The target is a phage tail assembly chaperone-like domain-containing protein from unclassified Caudoviricetes.

Target sequence: MKTHIVNCKTGKSEIKDLTSEEISKVEEEKKLWNEKAFDRSMQRLRINRNNKLAETDFFSLSDVTMSSEMETYRQELRDITEGLTTVEQVEAVEFPAKPS

Starting nanobody, numbered sequentially along the chain: QVQLVESGGGLVQAGGSLRLSCAASGSIIYIIRMGWYRQAPGKQRELVATISSGGRITYADSVKGRFTISRDNAKNTVYLQMNSLKPEDTAVYYCRHYLLTKYKYGAYWGQGTQVTVSS

The predicted pose of the binder on its target:
Amino acid sequence: MKTHIVNCKTGKSEIKDLTSEEISKVEEEKKLWNEKAFDRSMQRLRINRNNKLAETDFFSLSDVTMSSEMETYRQELRDITEGLTTVEQVEAVEFPAKPS
Amino acid sequence: QVQLVESGGGLVQAGGSLRLSCAASGSIIYIIRMGWYRQAPGKQRELVATISSGGRITYADSVKGRFTISRDNAKNTVYLQMNSLKPEDTAVYYCRHYLLTKYKYGAYWGQGTQVTVSS
Repeated sequence: MKTHIVNCKTGKSEIKDLTSEEISKVEEEKKLWNEKAFDRSMQRLRINRNNKLAETDFFSLSDVTMSSEMETYRQELRDITEGLTTVEQVEAVEFPAKPS
Repeated sequence: QVQLVESGGGLVQAGGSLRLSCAASGSIIYIIRMGWYRQAPGKQRELVATISSGGRITYADSVKGRFTISRDNAKNTVYLQMNSLKPEDTAVYYCRHYLLTKYKYGAYWGQGTQVTVSS
């Protein structure tokens, strides 16, 4: 891996080999950045999912009978993050259809 | 892509039994919930039974005590054991899974299998 350095006094650019330590640090920073992107996408998904649960919270009250269709819908929402490991997968989520 | 294929439907006398199977094939990463739905002539499609990845089961009230859902995780297959069948159970039965693939996370439906219960 190489880096491009510009000498401010001469205006010339130079290509310099990275040390083993610099390569390791670059790779560590890249991994962390990618991890944060997944976490951000998951947080957005959870917010959207929680909004959909909130739209149907009335059916979860103790004095309301919830249909099997609504129960299944809400369970799918609660479980929607299972198995997701990449940003691409999170972005591919199609929420289940809300029952009547 | 992903295909869900139902089997086991047919004609049976009232009081009889049938076992439906639904095999899921294709590049499946994870299945959140497997389930069975049915649609009788002139009626809306309705839930029959579902089973989650964690084993949580839901039945429609009309089939509780008569139908049993189960799954074989190794085969990506869901079963519906239908006992004490009634003419009112006559419908096209569809399997529906909520699952993750490389390209889509959502609902997938099978083609349906006819169940006819004669009096």

All structures and binding outcomes here are computed, not measured.

## Position 98 in CDR3

Q: What does Y98→L do to the starting nanobody?

A: The mutant ranks far worse. Y98 lies against the target's E76, I80 and P96 and hydrogen-bonds to the backbone of E94. Leucine is shorter and has no hydroxyl, so it probably cannot do both jobs, though the modelled complex is too uncertain to show its contacts.

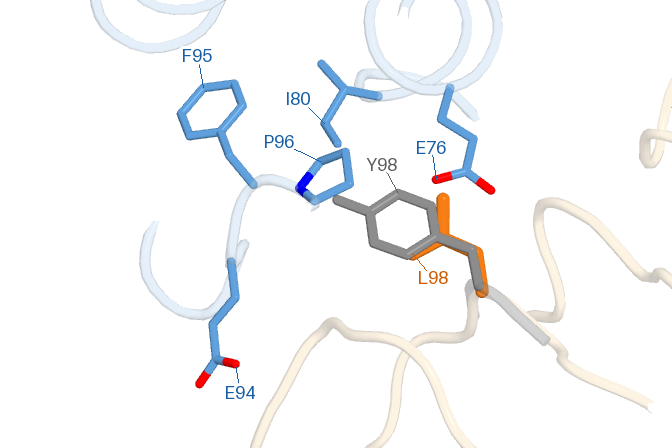
Y98→L near target E76, I80, E94 and P96, with the old side chain gray, the new one orange and target residues blue. Only one of the repeated predictions is pictured each time, with dashes for its possible hydrogen bonds; the description keeps to bonds found in a majority of the models.

## Positions 53 and 54 in CDR2

Q: What happens with S53→K and G54→R together?

A: Predicted binding is stronger, and this mutant becomes the current lead. S53 hydrogen-bonds to the target's E82, whereas K53 has no stable partner. Position 54, previously free, now forms a salt bridge with E82. Positive charge plausibly suits this acidic spot, but neither mutation is tested alone.

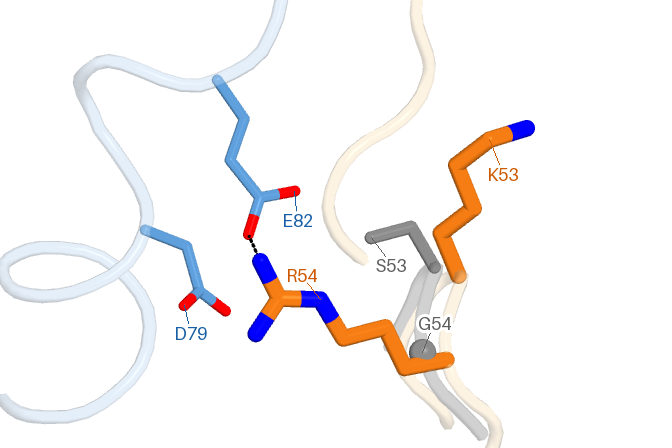
S53→K and G54→R near target D79 and E82.

## Position 105 in CDR3

Q: How does Y105→W compare with the current lead?

A: It underperforms badly in silico. Tryptophan keeps tyrosine's packing on target I80, L84 and V93 and its backbone pairing with A92 and E94. It adds contact with E82, and the nanobody's R33 and R56 gain salt bridges to target D79. However, the hydrogen bond to the I80 backbone disappears. The larger ring may fit poorly, though the contacts hardly explain so large a drop.

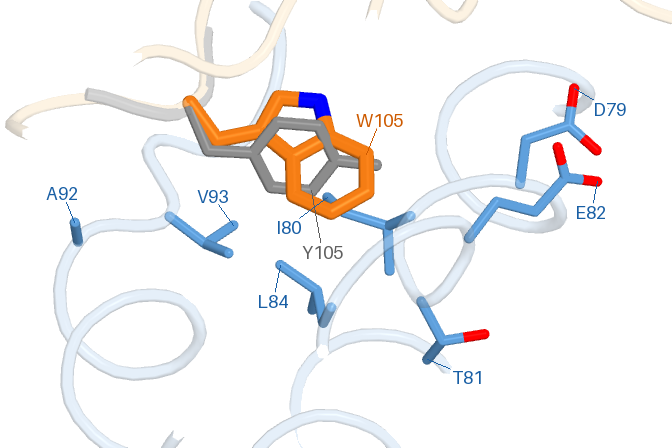
Y105→W near target I80, E82, L84, A92 and V93.

## Position 59 in CDR2

Q: What is the effect of Y59→T?

A: The ranking is about the same, so the current lead stays. Y59 only grazes the target's S68. T59 makes a backbone hydrogen bond to it, and the nanobody's T50 gains a hydrogen bond to target T72, without any clear benefit.

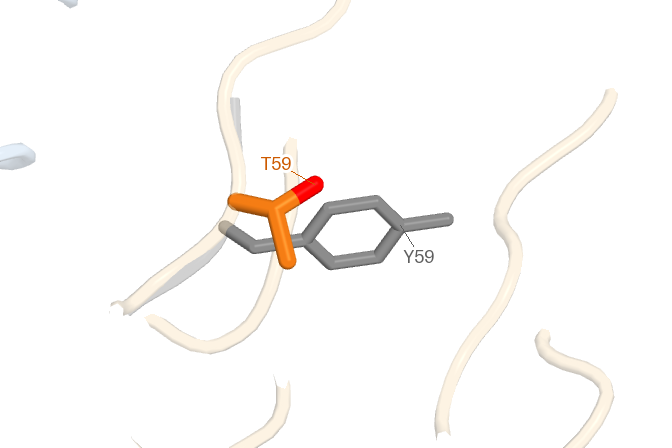
Y59→T, with no target residue close enough to be drawn.

## Position 32 in CDR1

Q: How does I32→N fare?

A: It ranks better and takes over as the current lead. I32 rests against the target's D79, while asparagine hydrogen-bonds to that residue's backbone. A polar amide probably suits these acidic surroundings better than a hydrocarbon does. The gain comes even though the nanobody's Y105 loses its hydrogen bond to the target's I80 backbone.

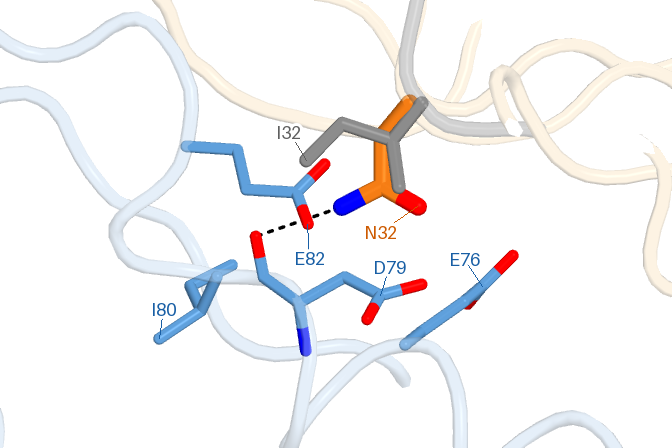
I32→N near target E76, D79, I80 and E82.

## Position 30 in CDR1

Q: What does Y30→R change?

A: Predicted binding is weaker, and Y30 stays. Tyrosine hydrogen-bonds to target E82 and covers both E82 and G83. Arginine engages E82 through a salt bridge and a hydrogen bond to its backbone, and the nanobody's R33 gains a salt bridge to target E76. But contact with G83 is lost, suggesting that nonpolar cover matters more here than added charge.

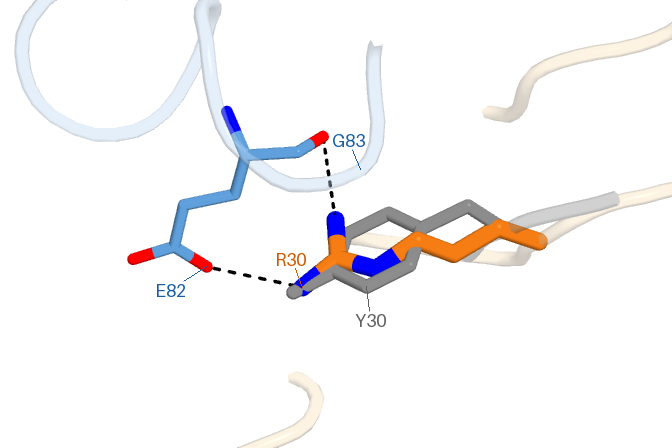
Y30→R near target E82 and G83.

## Lysine at position 98

Q: What happens with Y98→K?

A: This mutant underperforms the current lead in silico. Lysine only brushes target E76, I80 and E94, giving up tyrosine's packing and hydrogen bond. The nanobody's Y30 also loses its hydrogen bond to target E82, and Y105 its packing on target I80. Together with the leucine result, this suggests the site needs a broad ring with a polar tip.

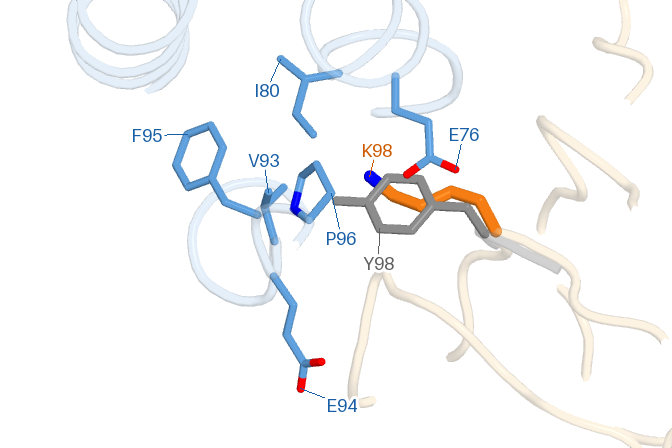
Y98→K near target E76, I80, E94 and P96.

## Position 33 in CDR1

Q: What does R33→S do?

A: The mutant outperforms the current lead in silico and replaces it. R33 lies along target Q75 and E76 and forms a salt bridge with D79. Serine instead sits against E76 and hydrogen-bonds to it. The nanobody's N32 also settles against target E76, moving its hydrogen bond from the D79 backbone to that of E76. A smaller side chain may let the loop sit more snugly.

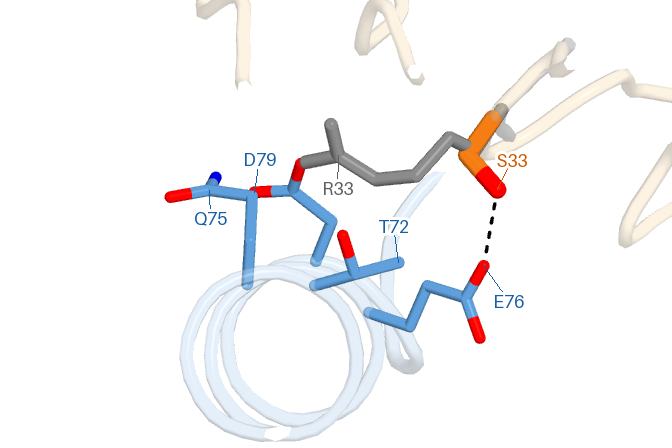
R33→S near target Q75, E76 and D79.

## Position 100 in CDR3

Q: How does L100→K fare?

A: It ranks far worse, so leucine remains. L100 contacts the target's L84 and Q89, while lysine keeps only L84. The lost packing, along with the cost of placing a charge beside a hydrophobic residue, is a likely explanation.

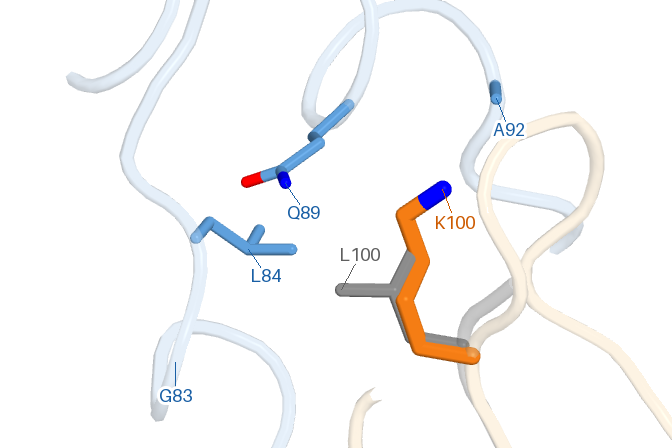
L100→K near target L84 and Q89.

## Glycine at position 105

Q: What is the effect of Y105→G?

A: Predicted binding is much weaker. Without the ring, packing on target I80, L84 and V93 vanishes, as does backbone pairing with E94, leaving only the pairing with A92. The nanobody's L100 and K104 lose their hold on target L84 and E94, respectively. Its I29 picks up target Q89, and Y30 reaches L84 and the I80 backbone, but these do not compensate. The ring appears to anchor CDR3.

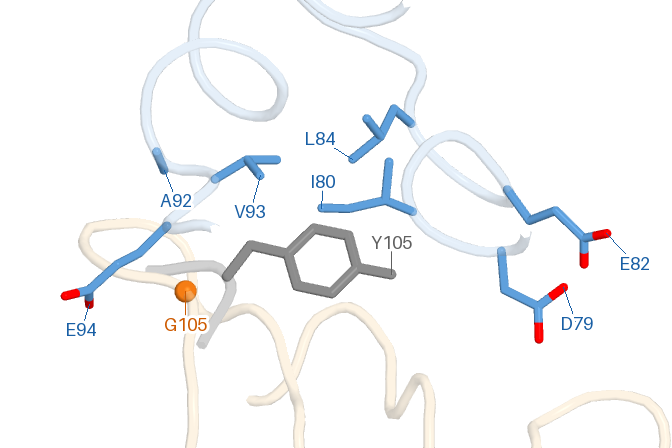
Y105→G near target I80, L84, A92, V93 and E94.

## Position 29 in CDR1

Q: What happens with I29→T?

A: Predicted binding is essentially unchanged, and the current lead stands. I29 only skims the target's G83 and Q89, and threonine skims Q89 alone. There seems to be little to lose at this edge.

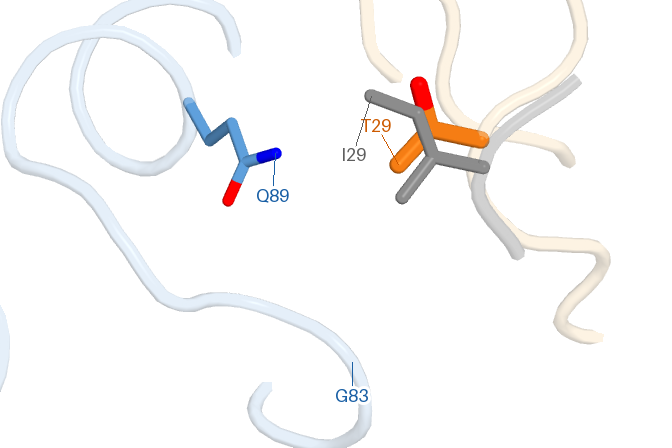
I29→T near target G83 and Q89.

## Position 103 in CDR3

Q: What does Y103→T do?

A: It ranks level with the current lead and is not kept. Both side chains make only glancing contact with target A92, so this ring apparently adds little to the interface.

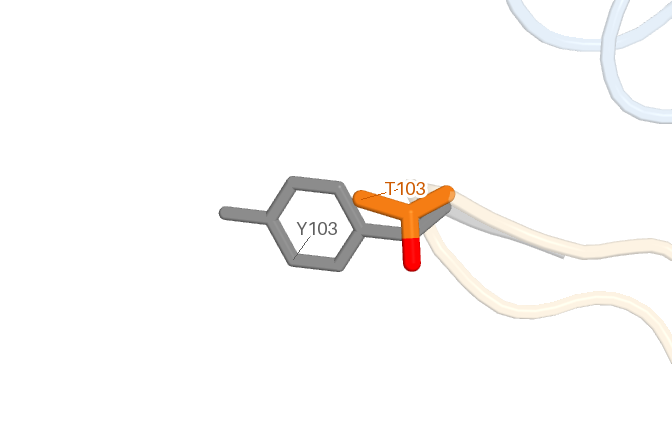
Y103→T, with no target residue close enough to be drawn.

## Position 58 in CDR2

Q: How does T58→N compare?

A: The two perform alike in silico, and T58 stays. Threonine sits against target S68 and E71 and hydrogen-bonds to E71. Asparagine bonds to T72 instead, which looks like an even trade along this polar helix.

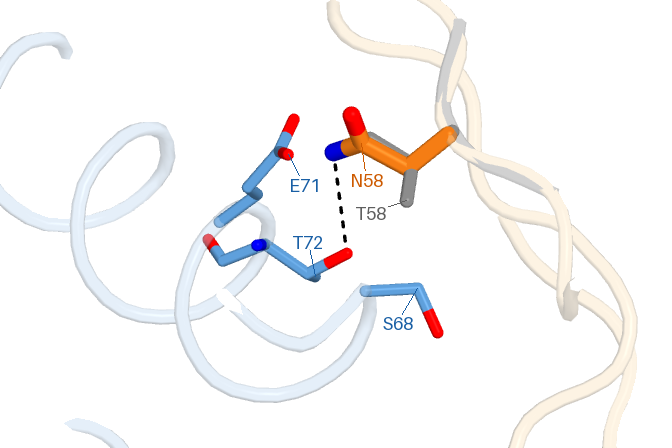
T58→N near target S68, E71 and T72.

## Alanine at position 29

Q: What is the effect of I29→A?

A: The ranking barely moves, and the mutation is not carried forward. Like threonine, alanine loses the faint contact with target G83 and still grazes Q89. Bulk seems unnecessary here.

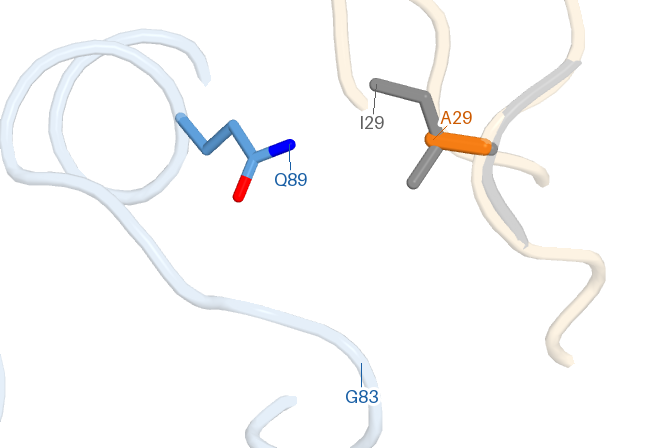
I29→A near target G83 and Q89.

## Position 104 in CDR3

Q: What does K104→H change?

A: Predicted binding stays about the same, so K104 remains. Lysine rests against the target's E94, while histidine hydrogen-bonds to it. Either way of meeting this glutamate appears adequate.

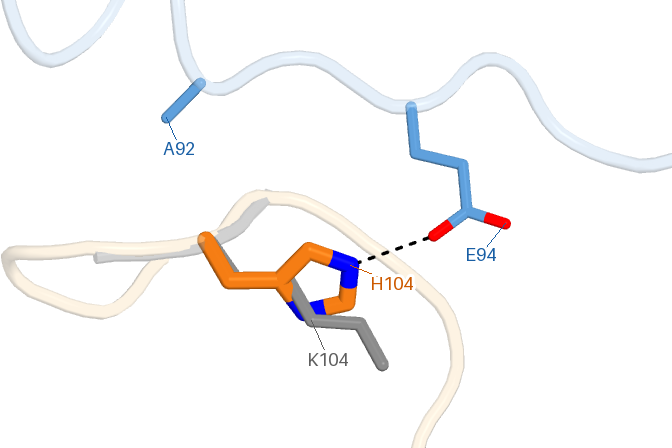
K104→H near target A92 and E94.

## Positions 103 and 105

Q: What happens with Y103→F and Y105→D together?

A: The mutant ranks far worse and is dropped. No reliable binding arrangement emerges, so its contacts are unknown. The likelier culprit is Y105→D, which swaps the ring lying on target I80, L84 and V93 for a negative charge. Y103 only grazes target A92 and tolerates threonine, but this pair does not separate the two effects.

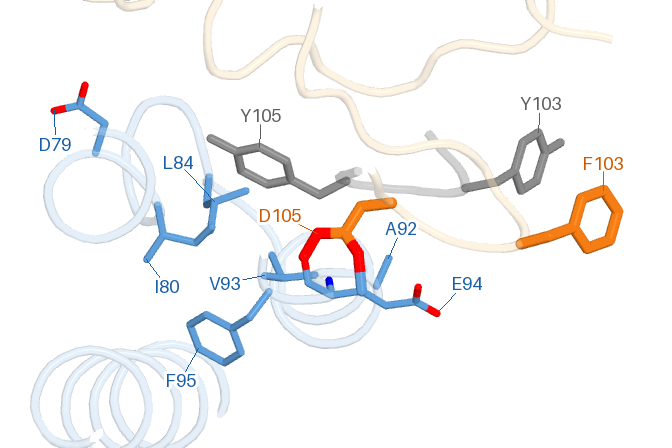
Y103→F and Y105→D near target I80, L84, A92 and V93.

## Isoleucine at position 30

Q: How does Y30→I fare?

A: It matches the current lead in silico without replacing it. Packing shifts from target E82 and G83 to G83 and L84, while the nanobody's L100 loses contact with L84. Unlike arginine, isoleucine keeps G83 covered, supporting the idea that nonpolar contact matters here.

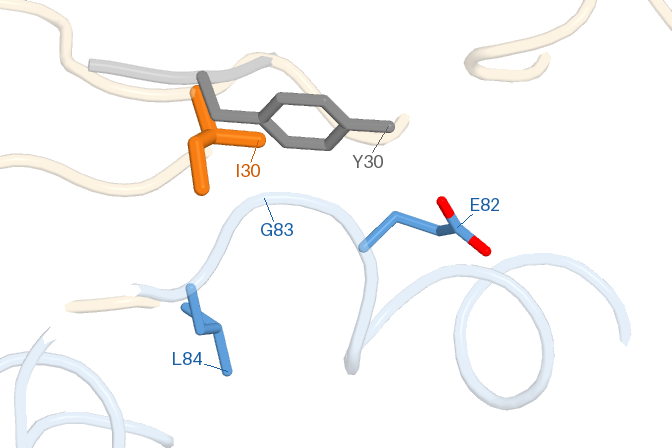
Y30→I near target E82, G83 and L84.

## Positions 29 and 52

Q: What do I29→H in CDR1 and S52→T in CDR2 do together?

A: The pair ranks about the same, and neither is kept. H29 turns a faint contact with target Q89 into a hydrogen bond, while T52, like serine, only brushes target Q75 and D79. A new bond at the rim may gain little because water offers similar partners.

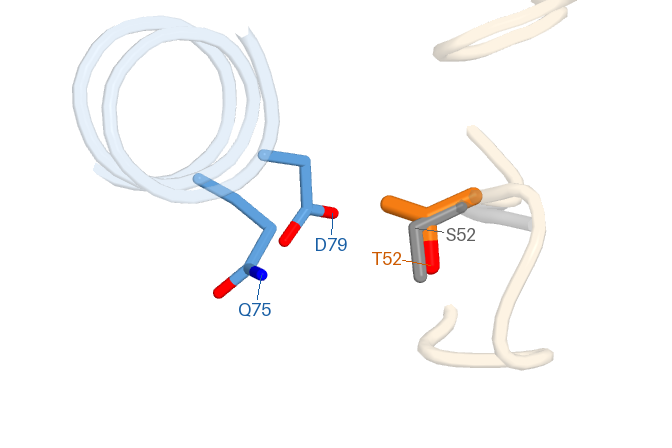
S52→T near target Q75 and D79.

## What this target wants

The best design carries I32→N, R33→S, S53→K and G54→R. It ranks far better than the starting nanobody, and its interface is predicted with confidence.

Final sequence: QVQLVESGGGLVQAGGSLRLSCAASGSIIYINSMGWYRQAPGKQRELVATISKRGRITYADSVKGRFTISRDNAKNTVYLQMNSLKPEDTAVYYCRHYLLTKYKYGAYWGQGTQVTVSS

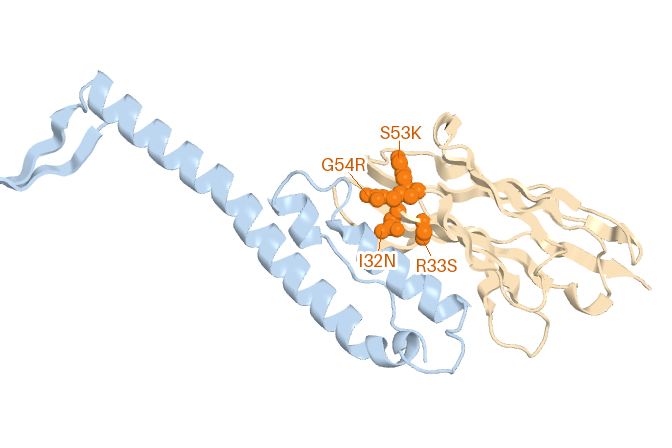
The final complex, with the target pale blue, the nanobody pale orange and side chains that differ from the start as orange spheres.

The predictions favor a CDR3 that covers the target's hydrophobic patch. That means tyrosine at 98 against target I80 and P96, leucine at 100 against L84, and tyrosine at 105 against I80, L84 and V93, with its backbone paired to A92 and E94. Nanobody position 30 prefers a sizable side chain with a nonpolar face, either tyrosine or isoleucine, over target G83.

On the acidic surface, the predictions favor small polar residues at nanobody positions 32 and 33, hydrogen-bonding to target E76. They also favor the K53 and R54 pair, with the arginine reaching target E82. The nanobody's R96 forms a salt bridge with target E76, and its L47, T50 and R56 line the helix from target S68 to Q75, though these are never varied. Nanobody positions 29, 52, 58, 59, 103 and 104 tolerate the substitutions tried.

The changes to avoid, by these predictions, are replacing the tyrosines at 98 and 105, even with a larger ring at 105, and putting charge at 30 or 100. An acidic target does not reward positive charge everywhere, and extra salt bridges do not appear to make up for lost packing.